Interviewer: Which surface of the target does this nanobody cover?

Designer: It covers a patch of helices and neighbouring loops on the FZ domain of chicken carboxypeptidase Z. Every structure and binding effect here is a computed estimate, and none is measured.

Interviewer: The target sequence is: AQKAKCVDISLSSCTDVTYTQTMYPNFLDQKSREVIEYSSEYILISVLHNLLQGECNPDLRLLGCSVLAPQCEKDKVIKPCRHVCENLKKNCLSAFDAIDMAWPYFLDCDRFFAGEEEGCFDP

The starting nanobody is: QVQLQESGGGLVQPGSSLRLSCAASGFDFEKSTMHWVRQAPGKGPEWVSSIRKKGGKINYATSVKGRFSISRDNPSKTLYLQMNSLRPEDSAVYYCARLDNDESSEKDYTRVYRGQGTQVTVSS

Modelled complex:
């Protein structure tokens, strides 16, 4: 628990998030950029980006980035807000139906997102 | 246990062709939509192509359309990617991937399974 420093985001699909720093491990207990870069979760973001063809993009990719490369500020990791996840899920429902795919498992709004009373990041 | 093993990569010159294979086991291959995804060092993953269950609808990324051809052989549980007119920008590790809904939870979620990949290098 002594790797408590924010580092620059270096995942190429996540360099356009509204924050610049992250910390490892992420909320999936992935311990390095290399682990994340070659992960199934990062692949799923790319697949969805192409299959959704602009519908819900880039918002969905950025939500995925908020779990894989979460905001780090003053050496503390901040979970994204649950309402952001829930709103995006509702707004993307028809786009996911059109490609016959369910919501990504690592974007479960109940597991990886915090309530506002916990001091969450609202992008 | 879902297992996917890619093969057929190599070092080739621009303009060359390669055929990638993916041996699948541990799931109902015939009823699964299969994908090819590639990733160059230091870059994000790039979806390449998909083929629906039973050899149905086929889709390609714009960058490979007309040059790559995806196919499947359901009896041998093998996925293929024929890559023609290869360019240096096609250099990457190529993964076959299965996307499937996870029915083990109360919520229906999508998961990705992939192999270890096969390296394709296109250089003059």

How do they meet?

Designer: Numbering runs sequentially along each chain, with no antibody scheme. Binder framework residues V37, P45 and W47 lie against the target helix around I43 and V47. The binder's CDR3 loop runs alongside target M101 to Y105, pairing backbone with backbone.

Interviewer: The starting design is our incumbent, the best so far. True or false: K53->R in the binder would outperform it.

Designer: False, the two are predicted to about tie. Neither lysine nor arginine at this CDR2 position keeps a lasting contact with the target, so the incumbent stays.

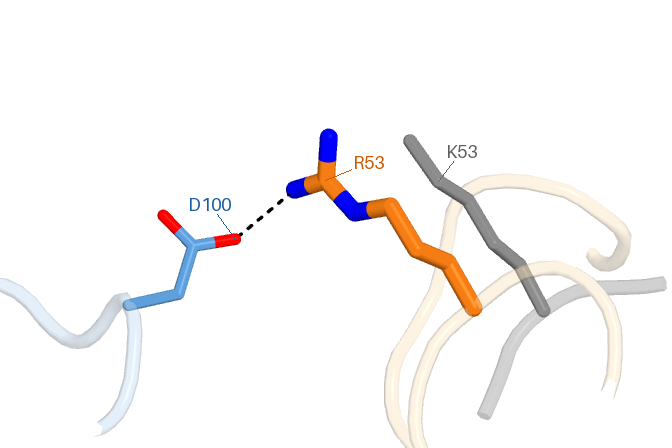
K53->R is shown near target D100, with the old side chain gray, the new one orange and target residues blue. Throughout, dashed lines are the polar contacts of just the one model drawn; the discussion ignores those that don't recur across predictions.

Interviewer: Should D108->T with T110->A, both in CDR3, be considered a gain-of-binding design?

Designer: Yes, it gains predicted binding and becomes the incumbent. Binder D108 only grazes target A102 and W103, whereas T108 rests against A102. Binder A110 gives up threonine's packing with target L44 and M101 and its hydrogen bond to the A102 backbone, but keeps the backbone pairing with W103 and Y105. Binder H35 also gains contact with target V47 and L51, and binder N101 bonds to the backbone of target D100. The loop may settle more comfortably, though neither swap can take the credit alone.

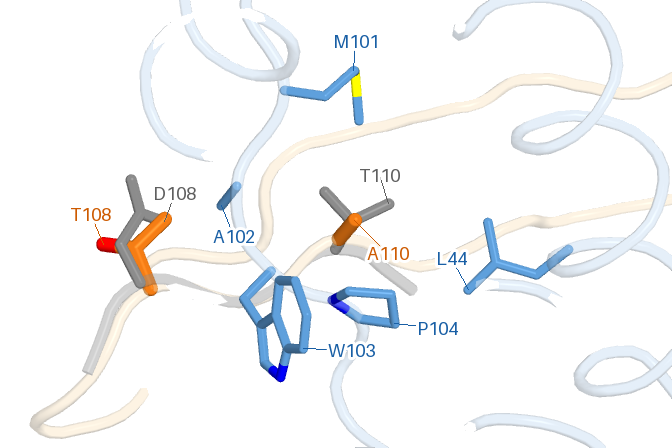
T110->A and D108->T are shown with target L44, M101, A102, W103 and P104.

Interviewer: Does L99->T give the target a stronger partner than the incumbent?

Designer: Yes, a stronger one in the prediction, and it carries forward. Either side chain at this CDR3 position touches target M101. The gains appear in CDR2: binder R52 meets target I99, binder K53 forms a salt bridge with target D100, and binder N59 reaches target L51, which binder H35 lets go. Perhaps the smaller threonine lets CDR2 approach.

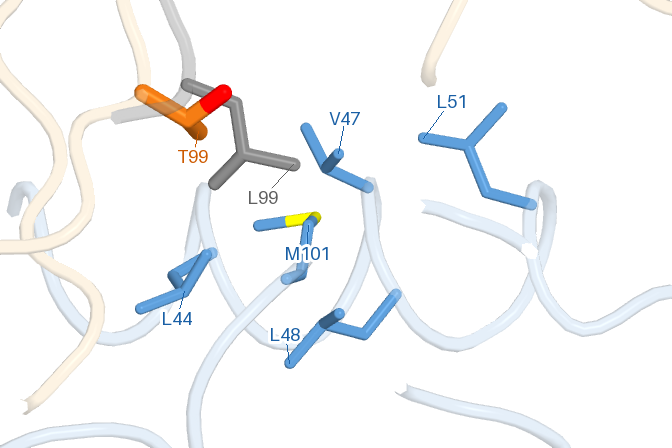
L99->T is shown with target L44, V47, L48, L51 and M101.

Interviewer: Give a verdict on K53->R in this new incumbent: tighter, looser or the same?

Designer: About the same, as modelled, so lysine stays. Arginine loses the salt bridge to target D100, which suggests that the bridge contributes little.

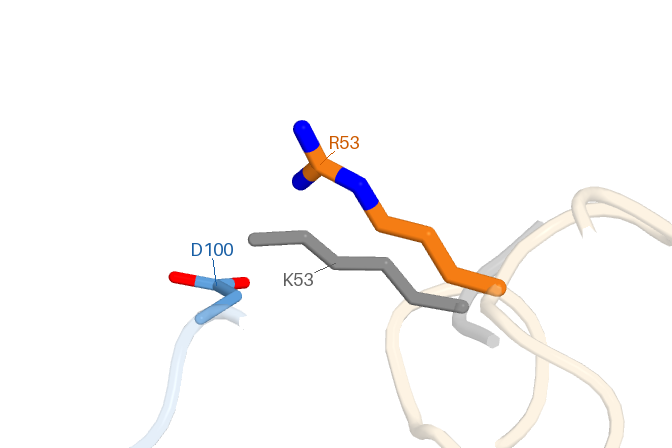
K53->R is shown beside target D100.

Interviewer: If the binder carried H35->I and N101->K, would its binding get stronger?

Designer: No, it is predicted to weaken greatly, and both swaps are dropped. In CDR1, isoleucine only brushes target V47, where histidine packs. In CDR3, binder N101 lies against target M101 and A102 and hydrogen-bonds to the backbone of D100 and A102, while lysine holds none of this. A short amide probably suits that backbone better than a long, charged chain, but the blame cannot be divided between the swaps.

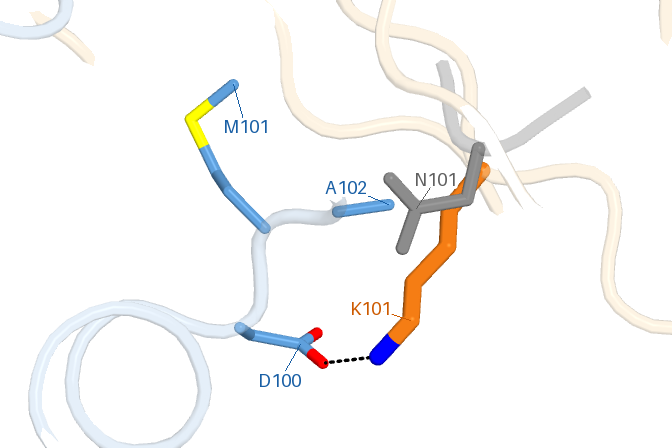
N101->K is shown with target D100, M101 and A102.

Interviewer: Does N101->W with R111->E tend to improve or spoil binding?

Designer: It tends to spoil predicted binding, so the incumbent stands. Tryptophan touches target A102 but lacks asparagine's bonds to the backbone. Glutamate, like arginine, lies against target Y105. Binder R52 replaces K53 in the bridge to target D100, and binder K107 loses its bridge to target D110. The missing hydrogen bonds could be responsible, as could the added negative charge near an acidic target loop.

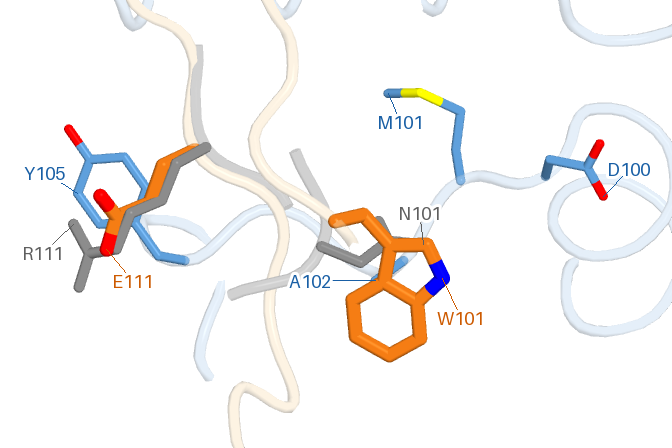
N101->W and R111->E are shown with target D100, M101, A102 and Y105.

Interviewer: True or false: A110->F would outperform the incumbent.

Designer: False, it is expected to underperform, and alanine stays. Phenylalanine keeps the backbone pairing and adds contacts with target L44, L48, L51 and M101. However, binder W47 loses its backbone bond to target S46, and binder W47 and N59 both leave target L51. The ring may reach that hydrophobic patch at the cost of displacing the framework.

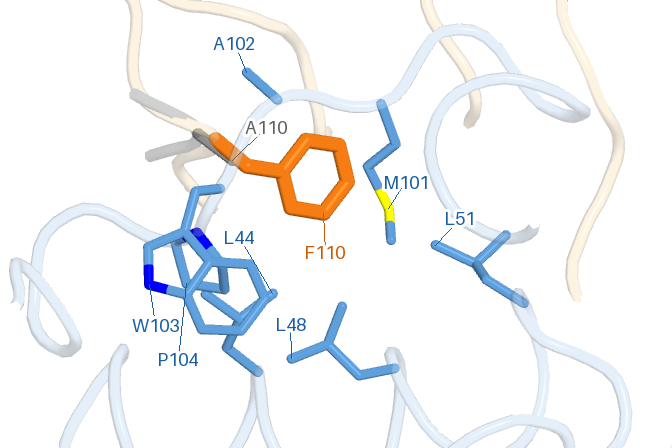
A110->F is shown with target L44, L48, L51, M101, A102, W103 and P104.

Interviewer: Does H35->A with K53->R count as a gain of binding?

Designer: No, this design loses predicted binding and is set aside. Alanine lacks histidine's contact with target V47, and binder W47 and N59 come away from target L51. Arginine keeps the bridge to target D100 here. Since K53->R alone is neutral in this same incumbent, removing histidine is the likelier cause.

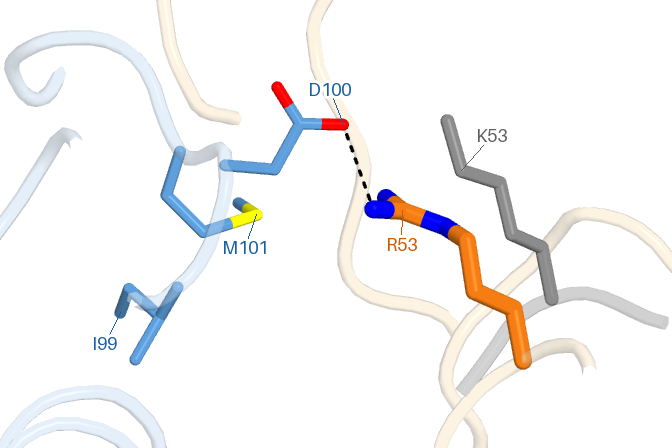
K53->R is shown with target I99, D100 and M101.

Interviewer: Would T99->Y make the nanobody a stronger partner?

Designer: No, a far weaker one by prediction, so threonine remains. Tyrosine still touches target M101, but the backbone bond from binder G44 to target E37 disappears, along with binder N59's contact with target L51. With leucine also behind threonine, I infer that bulk here disturbs how the whole binder sits.

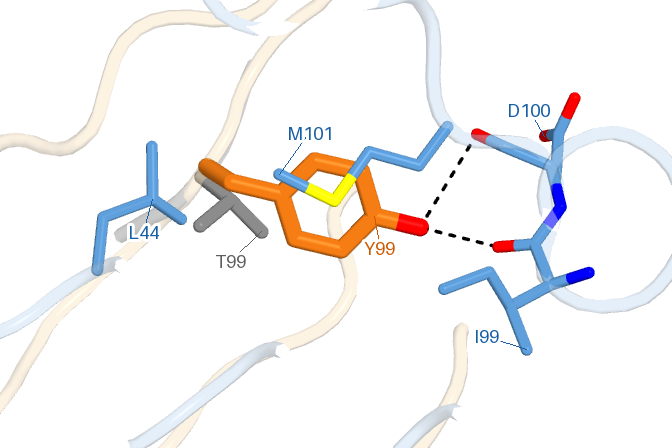
T99->Y is shown with target L44, I99, D100 and M101.

Interviewer: What is the verdict on V112->L: tighter, looser or the same?

Designer: Tighter, as computed, and this is the new incumbent. Valine, late in CDR3, contacts target S40 and L44. Leucine keeps both, reaches target I43 and makes a backbone hydrogen bond to S40. Its extra length seems to suit the hydrophobic face of that helix.

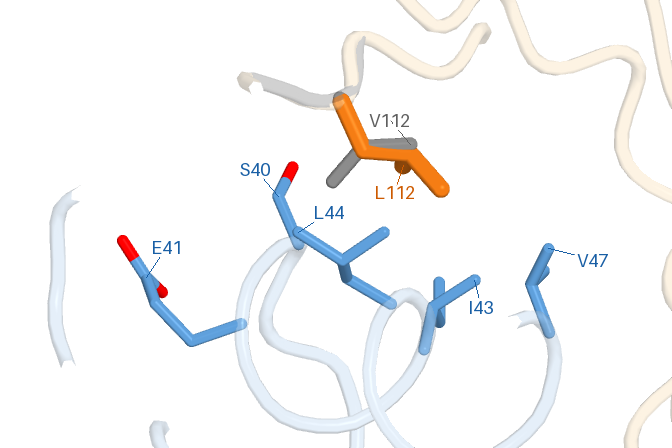
V112->L is shown with target S40, E41, I43, L44 and V47.

Interviewer: With N59->W, would binding get stronger?

Designer: No, predicted binding stays about level, and asparagine is kept. Both residues lean on target L51. Binder R52 leaves target A98 and I99 and takes over the bridge to target D100 from binder K53, so the large ring appears to rearrange contacts without a net benefit.

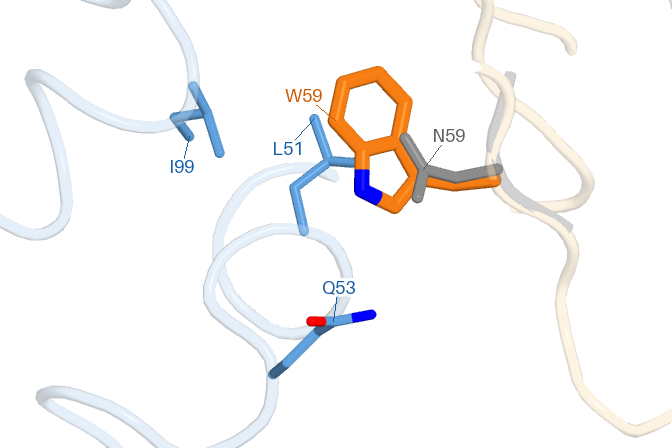
N59->W is shown with target L51, Q53 and I99.

Interviewer: Does R111->H improve binding or spoil it?

Designer: It seems to do neither in the prediction, so arginine stays. Histidine preserves the contact with target Y105, suggesting that a ring can stand in for arginine against this tyrosine.

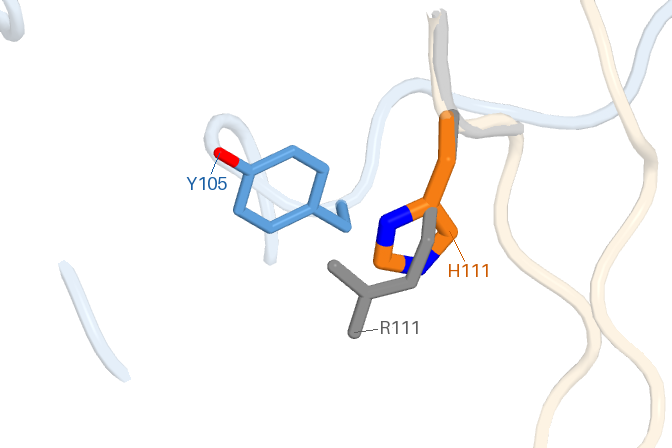
R111->H is shown beside target Y105.

Interviewer: True or false: Y109->I with A110->V would beat the incumbent.

Designer: False, the modelled result is roughly a tie, and neither swap is kept. Binder Y109 spans target W103, P104, Y105 and D108, hydrogen-bonding to the last, while isoleucine touches only Y105. Valine keeps the backbone pairing and adds target P104, and binder K107 gains a salt bridge to target D108. The gains may offset the losses.

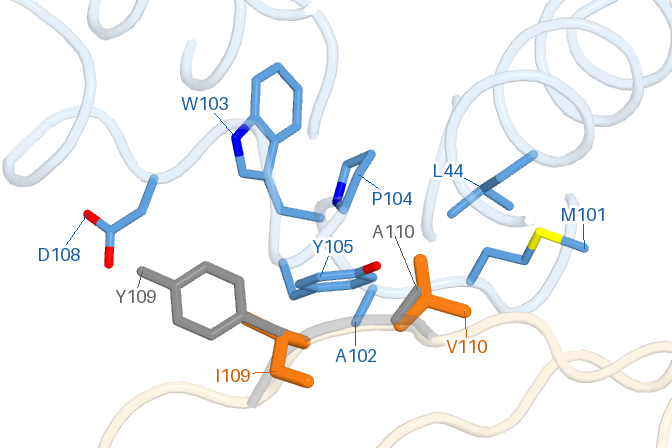
A110->V and Y109->I are shown with target L44, M101, A102, W103, P104, Y105 and D108.

Interviewer: Should K53->H be considered a gain-of-binding swap?

Designer: No, it is predicted to be neutral, leaving the incumbent in place. Histidine has no stable target contact, so the bridge to target D100 again looks dispensable.

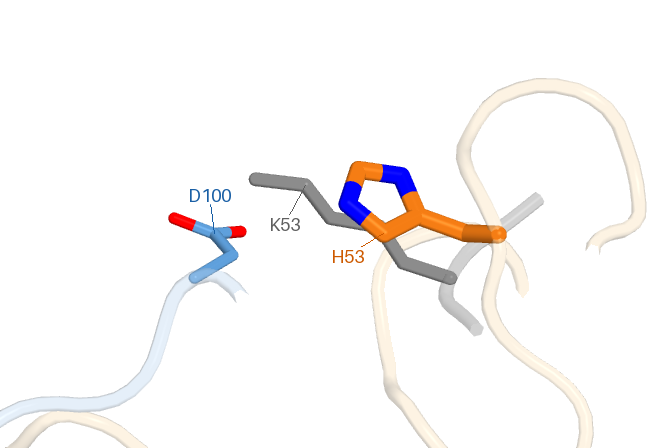
K53->H is shown near target D100.

Interviewer: Does R111->A give the target a stronger partner?

Designer: No, a weaker one is predicted, and arginine is retained. Alanine still touches target Y105, and binder K107 gains a bridge to target D108, so the contacts do not readily explain the loss. Alanine may simply cover less of the tyrosine than arginine or histidine does.

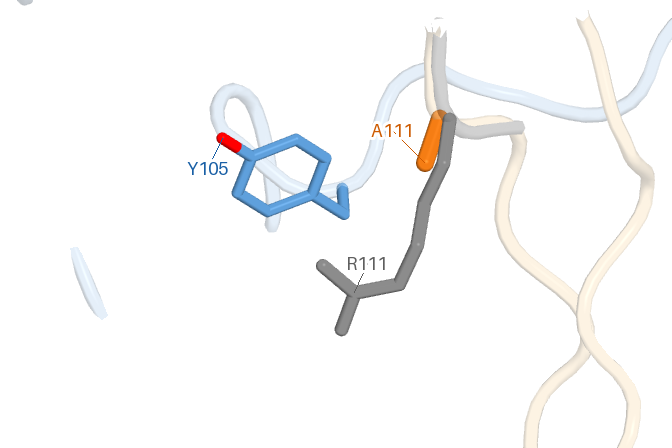
R111->A is shown beside target Y105.

Interviewer: Which design is best overall?

Designer: The one carrying L99->T, D108->T, T110->A and V112->L. It is predicted to bind far better than the start, with a confidently modelled interface.

Its sequence is: QVQLQESGGGLVQPGSSLRLSCAASGFDFEKSTMHWVRQAPGKGPEWVSSIRKKGGKINYATSVKGRFSISRDNPSKTLYLQMNSLRPEDSAVYYCARTDNDESSEKTYARLYRGQGTQVTVSS

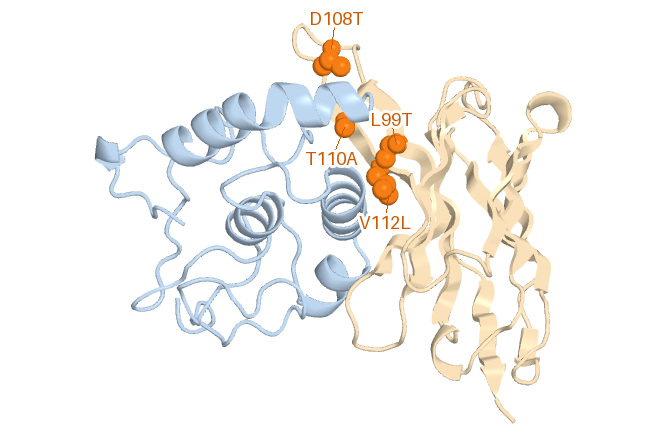
The final complex is shown with the target pale blue, the binder pale orange and the side chains that differ from the start as orange spheres.

Interviewer: What does this target want from a binder?

Designer: The predictions favor hydrophobic cover for the target helix from S40 to L51, supplied by binder V37, P45, W47 and a leucine at 112. Along the target loop, they favor backbone pairing with W103 and Y105 through a small residue at binder 110, where alanine does well in company with threonine at 108. They also favor a compact threonine at binder 99 and a sizeable side chain, arginine or histidine, at 111.

Binder H35 and the hydrogen-bonding amide of N101 look worth keeping, although neither is changed alone. Binder Y109 makes broad contact, yet isoleucine is tolerated there alongside valine at 110, and binder 53 and 59 accept the single swaps tried. What the predictions disfavor is a large aromatic at binder 99 or 110, or trimming 111 to alanine. Extra local contact seems to help only when the rest of the binder stays seated.